# Substitutions at the interface between a nanobody and a WXG100 protein

The target is a WXG100 family type VII secretion target from Sinosporangium album, possibly a single domain of it: MTGFALDKLVPNPRHRELQEVLQKIQARGRTLERALDQAVKQFAGGSVWVGPSANRFGQALTHHRKRLRTTVDETITQVEAELKATDREVHASTLRGGYLN

The starting binder is a nanobody (VHH) of 120 residues: QVQLQESGGGLVQPGGSLRLSCTASESDIEIIYMGWYRQISGKERELVARIGSLFGGTDYSDSVKGRFTITRDNTKNTVYLQMNSLKRGDTAVYYCNALLTRGGVLLNIWGQGTQVTVSS

Backbone model:
Amino acid sequence: MTGFALDKLVPNPRHRELQEVLQKIQARGRTLERALDQAVKQFAGGSVWVGPSANRFGQALTHHRKRLRTTVDETITQVEAELKATDREVHASTLRGGYLN
Amino acid sequence: QVQLQESGGGLVQPGGSLRLSCTASESDIEIIYMGWYRQISGKERELVARIGSLFGGTDYSDSVKGRFTITRDNTKNTVYLQMNSLKRGDTAVYYCNALLTRGGVLLNIWGQGTQVTVSS
Repeated sequence: MTGFALDKLVPNPRHRELQEVLQKIQARGRTLERALDQAVKQFAGGSVWVGPSANRFGQALTHHRKRLRTTVDETITQVEAELKATDREVHASTLRGGYLN
Repeated sequence: QVQLQESGGGLVQPGGSLRLSCTASESDIEIIYMGWYRQISGKERELVARIGSLFGGTDYSDSVKGRFTITRDNTKNTVYLQMNSLKRGDTAVYYCNALLTRGGVLLNIWGQGTQVTVSS
């Protein structure tokens, strides 16, 4: 019987990987938002634009922003749930093969 | 009808700090972004900082990066601009700006402006 009495807890790489995925999703969301806001500002922010075309643009913008919010929030919720279900530490013996299945 | 309520300006010495705040007055609006522009005497109005309402994505002019921080209180339709390490070149009128929708109508709203003066 080797290793069992010496088997210690170490940080779980799967938990760390999920944290990194979550951070990347959040950062990408902020990057997309900055690009969209910059484009909208160039289109609407420096000039008076009124009338039915401007109203349709505003309504479409509102609709697509809500869909984007919902999609990103649902993805974040799924990753957060997986994080909560994933142990922060695992026994070192589970990692000795060097691979996770 | 939608109005921006600004506060926080004033006179400060170089190296000092100020915090600006801006609140949109209506609760039945969807903010797209809020932020500040400034107008230095004799120059065109320029972006200082902007924050988006979806994910909090921020955009800063190069001249203020690392010194100014914009944050948003989602519960109050309020944004704050923390201005640290102020320089004489930051002296300007600071205008709150919001792009928002109200009932599907796109509105670009400006505040009245607040003076920030950096002088010894």

The site is largely helical, with charged target residues (E33, R34, D37, K41, R65, R69) beside hydrophobic ones (V40, F57, L61, L68, V72). In the binder's CDR2 loop, the backbone of residues 53 to 57 hydrogen-bonds to target E33, while L54 and F55 lie against target L68 and R69. In CDR1, I32 meets target L61 and R65, and Y33 meets target D37 and K41. In CDR3, L99 and L106 rest on target V40 and F57, respectively.

All structures and outcomes here come from computation, not from an assay. Each round is compared with the template, the best design so far. Numbering is sequential along each chain, without an antibody scheme, and residues are the binder's unless assigned to the target.

## Round 1. L54Y and F55M

After L54Y and F55M, predicted binding to the target is reduced. In the template, both CDR2 side chains press against target E33, L68 and R69. The variant has no reliable pose, so it is only an inference that a bulkier tyrosine and a flexible methionine fit this surface less well. The starting design remains the template.

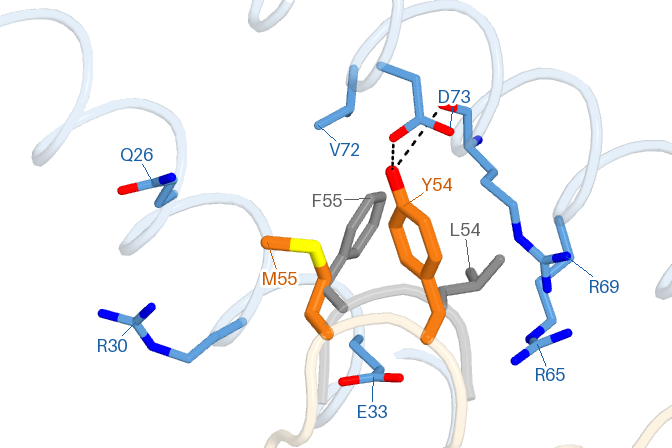
L54Y and F55M, with old side chains in gray, new ones in orange, and target residues including E33, R65 and R69 in blue. Here and below, any dashes link polar atoms that lie close in one sampled model; the text follows the consensus of the predictions, so the two can differ.

## Round 2. Y33K and N108Y

The Y33K and N108Y variant is compared with the template, and its predicted binding is judged far worse. Y33 in CDR1 lies against target D37 and K41, while N108 in CDR3 skims target G45 and G46. The new lysine might be repelled by target K41, or the new tyrosine might crowd the target loop, but no dependable pose distinguishes these possibilities.

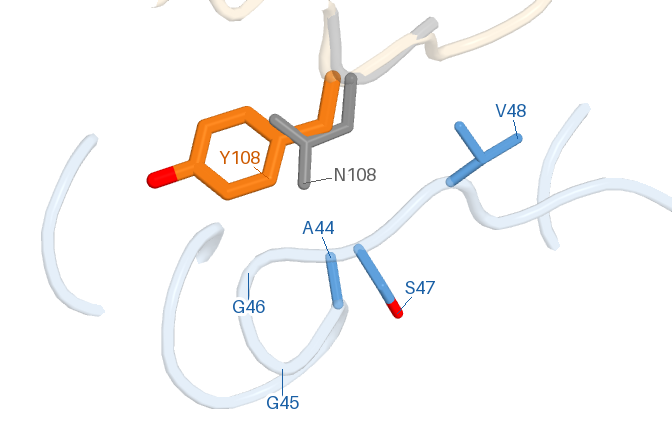
N108Y beside target A44, G45, G46 and S47.

## Round 3. L54V, F55R and G104A

With L54V, F55R and G104A, modelled engagement with the target fades sharply, and the binder cannot be placed with confidence. Valine shortens a CDR2 contact, and arginine brings positive charge to where F55 meets target R30 and R69, plausibly causing repulsion. G104 in CDR3 only grazes the target, although its contribution cannot be separated.

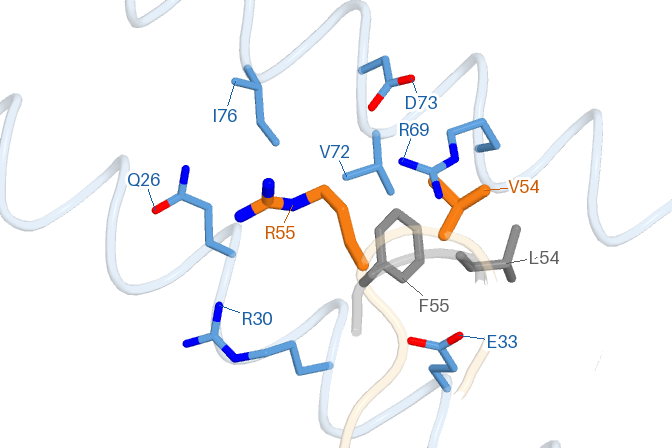
L54V and F55R, laid onto the template's pose, near target R30, E33 and R69.

## Round 4. F55W and G56Y

If F55W and G56Y are made, the binder is expected to bind far worse. F55 sits among target G29, R30, L68 and V72, and the G56 backbone bonds to target E33. Two larger side chains may overfill this closely fitted part of CDR2, though the variant's placement is too uncertain to show it.

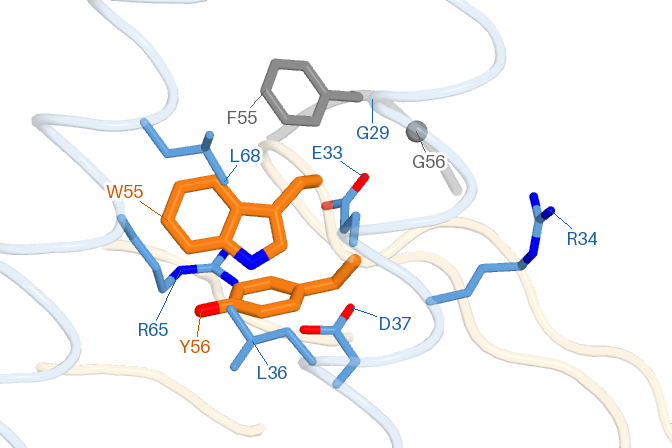
F55W and G56Y, superimposed on the template's pose, near target G29, E33, R34 and L68.

## Round 5. Y33F, F55A and D59E

Set against the template, the Y33F, F55A and D59E variant is predicted to bind much more weakly. Position 33 loses a hydroxyl, and position 59 lengthens near target R34 and Q38. Alanine removes the ring that spans target R30 to V72, which seems the likeliest cause, but no trustworthy pose confirms this.

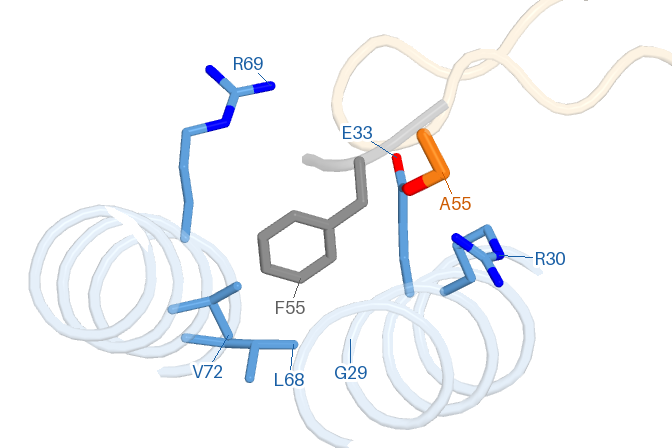
F55A among target G29, R30, L68 and V72.

## Round 6. G52P and L106R

After G52P and L106R, computed binding is greatly reduced, and the pose is unresolved. G52 has only faint contact with target E33 and D37, but proline could distort the CDR2 backbone that follows. In CDR3, arginine puts a charge where leucine had a hydrophobic partner in target F57.

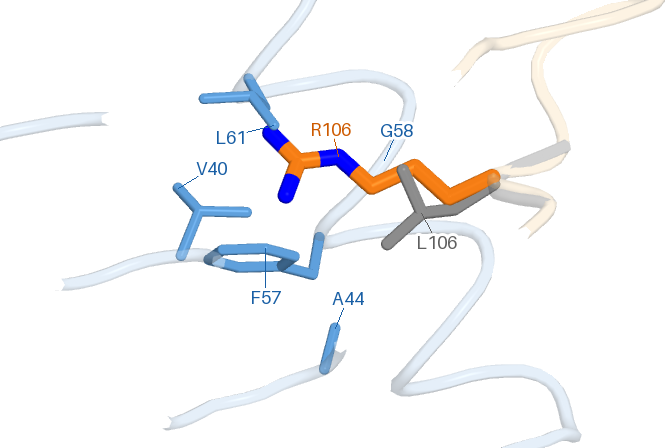
L106R, laid onto the template's pose, near target V40, F57 and L61.

## Round 7. G57I, T58V and V105Y

The G57I, T58V and V105Y variant is assessed against the template, and its predicted binding is far worse. G57 bonds through its backbone to target E33, whereas T58 and V105 merely brush target R34 and N55, respectively. A branched isoleucine may strain CDR2, although there is no firm pose to inspect.

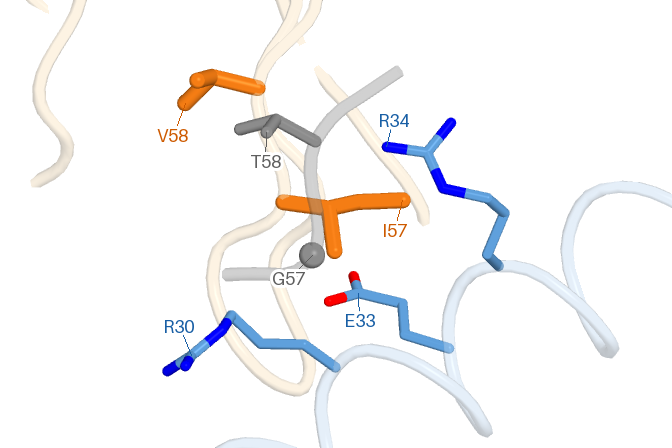
G57I and T58V beside target R30, E33 and R34.

## Round 8. Y33I, L54F and T101L

With Y33I, L54F and T101L, predicted engagement falls steeply, leaving no credible pose. The ring against target D37 and K41 disappears, and CDR3 gains a leucine near target G58 and T62. Phenylalanine may fit poorly where L54 lies among target R65, L68 and R69, but no substitution is isolated.

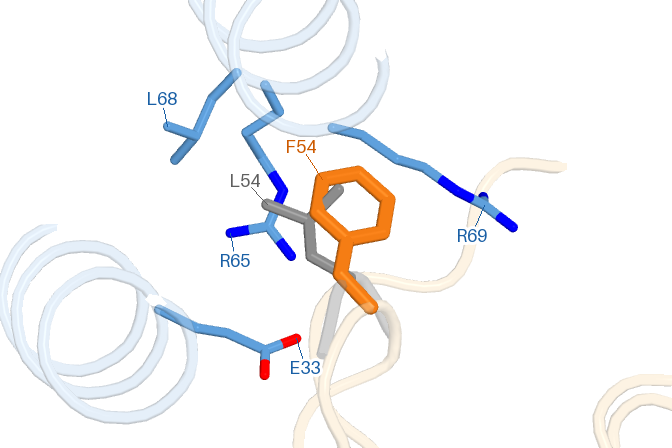
L54F among target E33, R65, L68 and R69.

## Round 9. G57A and N108D

If G57A and N108D are made, the binder is expected to bind better. A57 keeps the backbone bond to target E33 and adds packing against target R30, E33 and R34. Position 108, previously marginal, now forms a salt bridge with target K41 and a hydrogen bond to the target G46 backbone. Both the added methyl group and the complementary charge plausibly help, and this variant becomes the template.

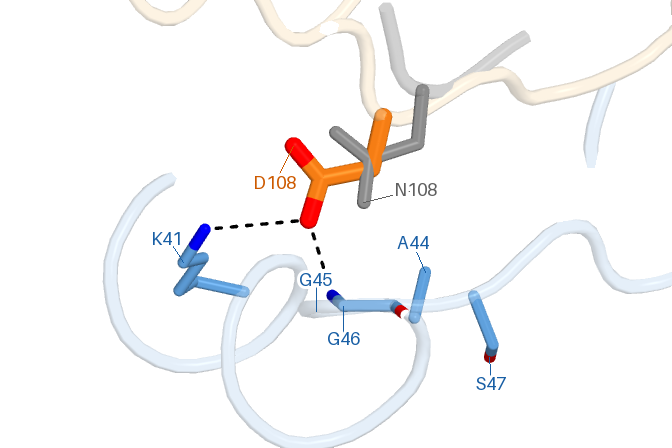
N108D with target K41, G45 and G46.

## Round 10. Y33F, L54K and D108Y

Relative to the new template, the Y33F, L54K and D108Y variant is predicted to bind much more weakly. Besides the hydroxyl lost at 33, it lacks the acid that pairs with target K41, and it puts lysine where L54 meets target R65 and R69. Poorer charge matching is a reasonable inference, though the pose is uncertain.

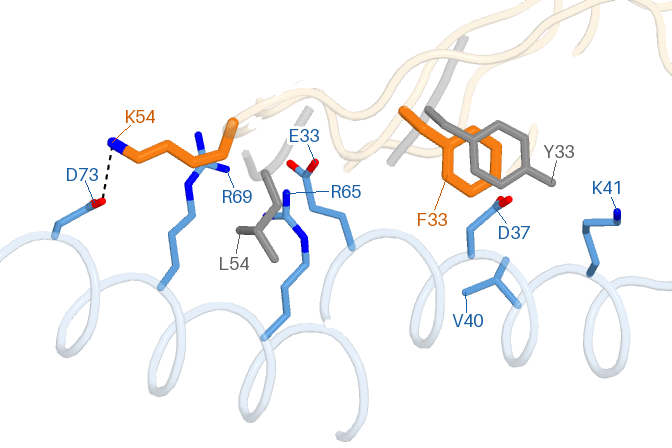
L54K and Y33F near target D37, K41, R65 and R69.

## Round 11. L54Q and N97F

After L54Q and N97F, modelled binding is greatly reduced. Glutamine puts a polar amide where leucine touches target L68, and phenylalanine adds bulk at the base of CDR3, where N97 just reaches target K41. Either could disturb the fit, and no reliable structure decides between them.

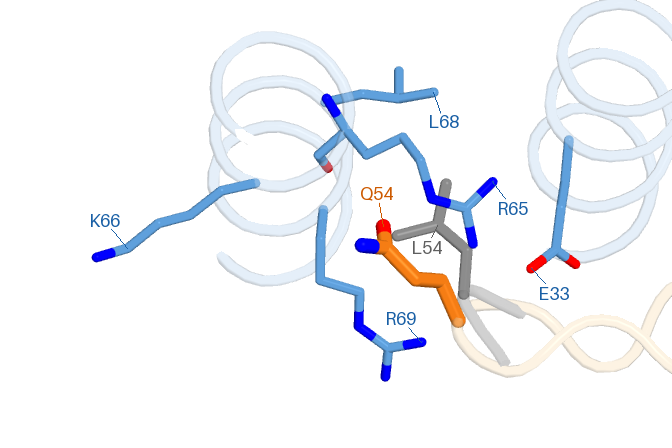
L54Q beside target E33, R65, L68 and R69.

## Round 12. G104L and D108L

The G104L and D108L variant is weighed against the template, and its predicted binding is judged worse. L104 gains packing against target Q59. L108 leans on target S47 but gives up the bonds to target K41 and G46, and Y33 also loses touch with target K41. The new packing apparently fails to replace those interactions.

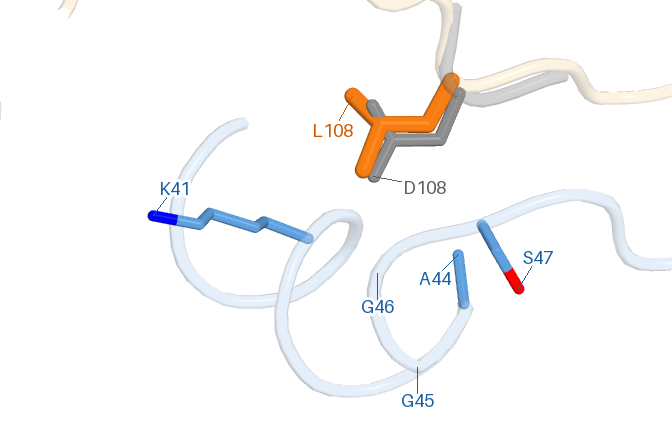
D108L near target K41, G46 and S47.

## Round 13. I31M and L107A

With I31M and L107A, predicted engagement remains about steady. Residue 31 in CDR1 only grazes target R65 in either form, and residue 107 in CDR3 has no consistent target contact before or after. Both side chains appear peripheral, and the template is retained.

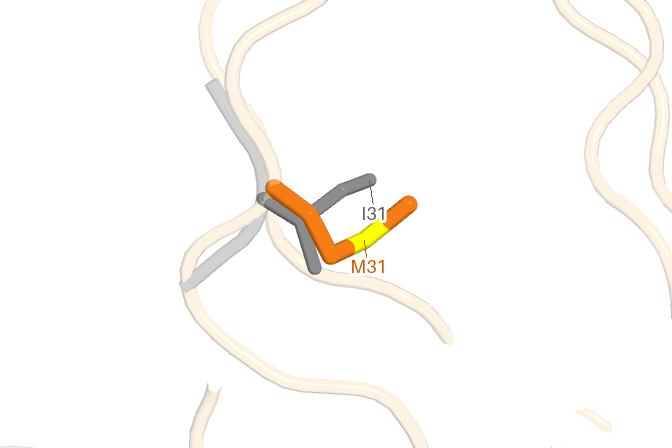
I31M, with no target residue close enough to be drawn.

## Round 14. Y33K, F55H and L99F

If Y33K, F55H and L99F are made, the binder is expected to bind far worse. It adopts a different pose, with K33 bonding to target T77 and E80, and F99 meeting target L22 and E80 instead of V40. H55 bonds to target D73 but lacks the phenylalanine's contacts with target G29, R30, L68 and V72. The new interactions seem a poor exchange for the original fit.

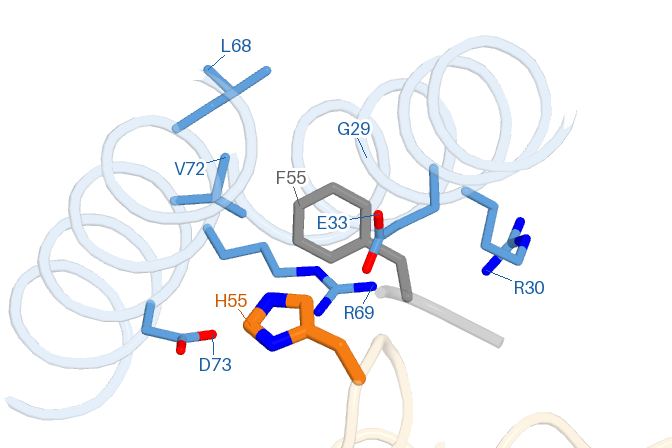
F55H with target E33, R69, V72 and D73.

## Round 15. S53T and L106Y

The S53T and L106Y variant and the template are predicted to bind about equally. T53 keeps its backbone bonds but loses the hydrogen bond to target R65. Y106 trades target F57 for V40, G58 and L61 and bonds to target T62, while I32 loses target L61. Gains and losses may cancel, and the template stands.

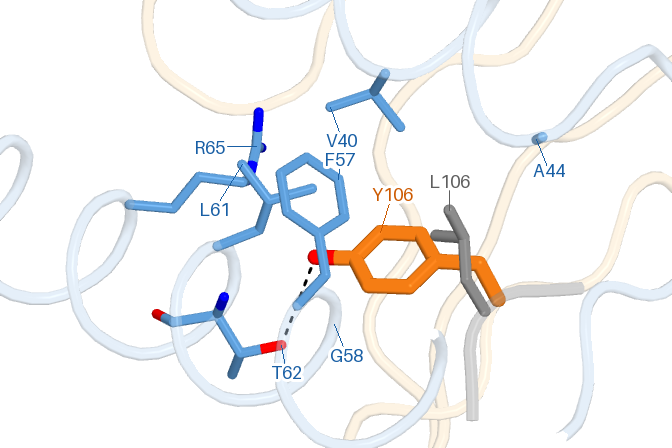
L106Y among target V40, F57, L61 and T62.

## Round 16. L54A and V105M

After L54A and V105M, computed binding is greatly reduced. A54 preserves the backbone bonds to target E33 and R69 but loses packing against target E33, R65 and L68. Position 105 loses only a faint contact with target N55, and L106 gains one with target G58. This points to the missing leucine side chain, without isolating it.

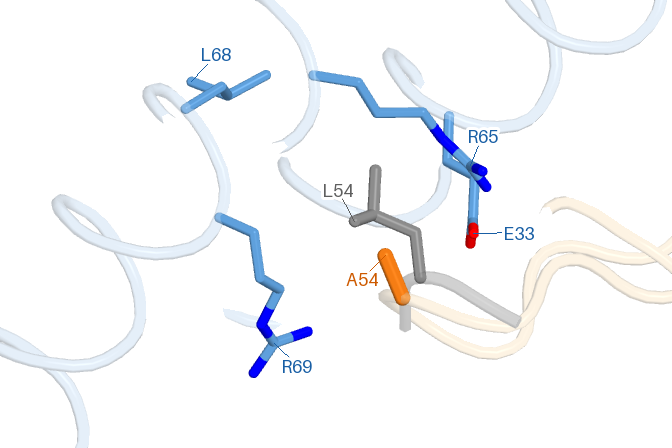
L54A facing target E33, R65, L68 and R69.

## Round 17. Y33Q and S53Y

The Y33Q and S53Y variant is compared with the template, and its predicted binding is judged better. Local contacts do not explain this: Q33 retains only slight contact with target D37, and Y53 keeps its backbone bonds but loses the bond to target R65.

Elsewhere, E30 gains a salt bridge with target R65, D59 meets target R34 and L99 meets target K41, while I32 leaves target L61. The benefit may come from a resettling of the interface. Both substitutions enter the template.

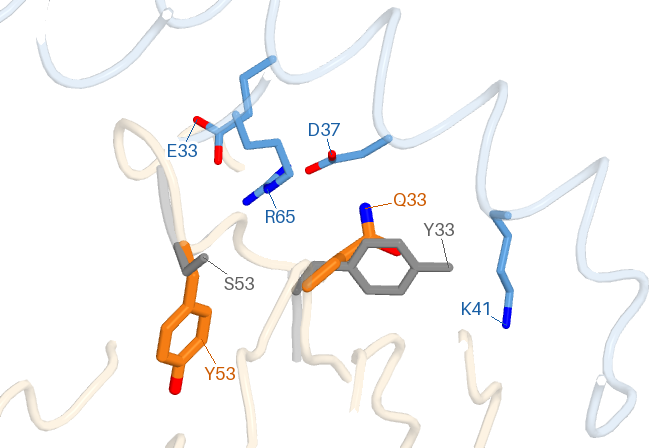
S53Y and Y33Q near target E33, D37, K41 and R65.

## Round 18. Y53E, T101I and G104S

With Y53E, T101I and G104S, modelled engagement intensifies. E53 loses a backbone bond to target R69 but forms salt bridges with target R65 and R69, complementing their charge. Two marginal CDR3 positions also join in: I101 rests on hydrophobic target L61, and S104 meets target N55 and hydrogen-bonds to target Q59.

E30 and the I31 backbone gain bonds to target T62 and R65, respectively, while L54 loses target L68. The three substitutions share the credit and are carried into the template.

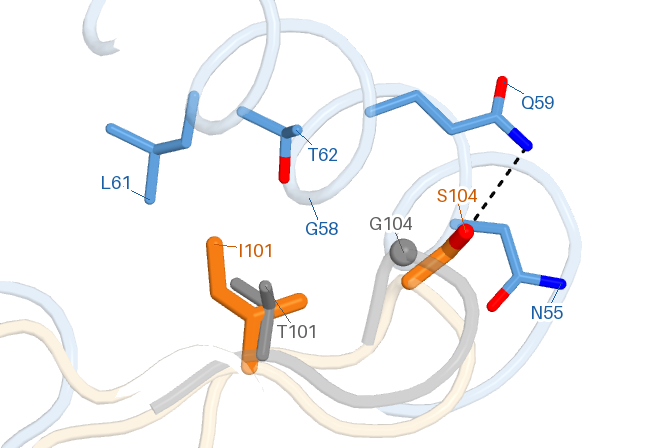
G104S and T101I beside target N55, Q59 and L61.

## Round 19. I32V and L106M

If I32V and L106M are made, the binder is expected to bind far worse. V32 adds contact with target D37 and a backbone bond to target R65. M106 keeps target V40 but exchanges target A44 and F57 for F43, G58 and L61. Meanwhile, E30 loses target T62 and I31 its bond to target R65, suggesting that even conservative substitutions can unsettle neighbouring contacts. Neither is kept.

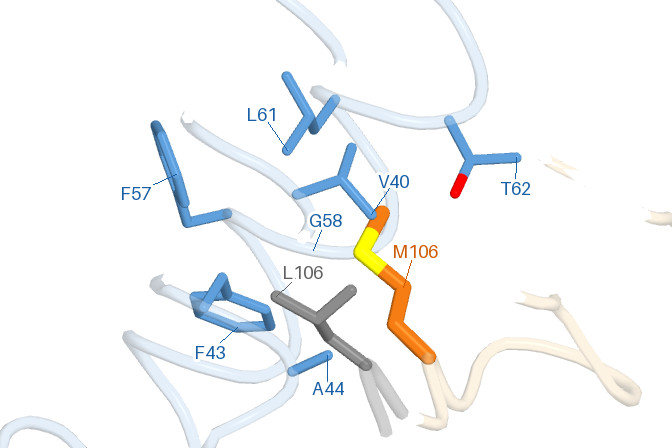
L106M among target V40, F43, A44 and F57.

## The resulting design and what the target favors

The best design overall comes from round 18: QVQLQESGGGLVQPGGSLRLSCTASESDIEIIQMGWYRQISGKERELVARIGELFGATDYSDSVKGRFTITRDNTKNTVYLQMNSLKRGDTAVYYCNALLIRGSVLLDIWGQGTQVTVSS

It carries Y33Q, S53E, G57A, T101I, G104S and N108D. Its interface is confidently modelled, and its predicted binding is far better than that of the start.

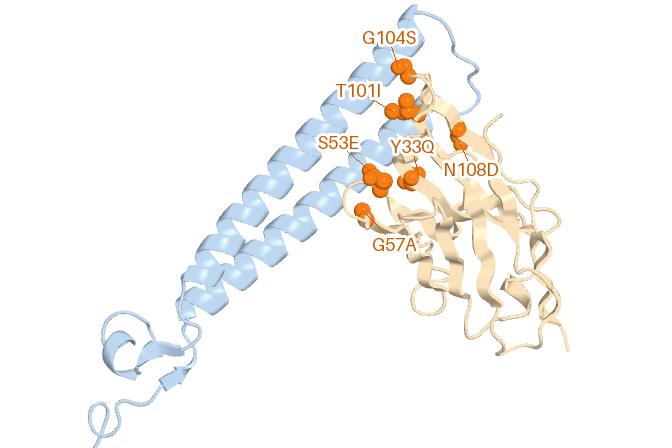
The final complex, with the target in pale blue, the binder in pale orange, and side chains that differ from the start as orange spheres.

The predictions favor a CDR2 backbone bonded to target E33, with leucine at 54, phenylalanine at 55 and small residues at 56 and 57. They also favor acids facing the target's basic residues: E30 at target R65, E53 at target R65 and R69, D59 at target R34, and D108 at target K41. In CDR3, the preferred design uses aliphatic L99, I101 and L106 to cover target V40, L61 and F57, and a small polar S104 to reach target Q59.

The predictions argue against replacing L54 or F55, adding bulk at 56 or 57, removing the acid at 108, or placing positive charge near the target's arginines and K41. Positions 33 and 53 can accept change, and 31 and 107 tolerate the substitutions tried. Because substitutions always come in groups, each single-position preference remains an inference.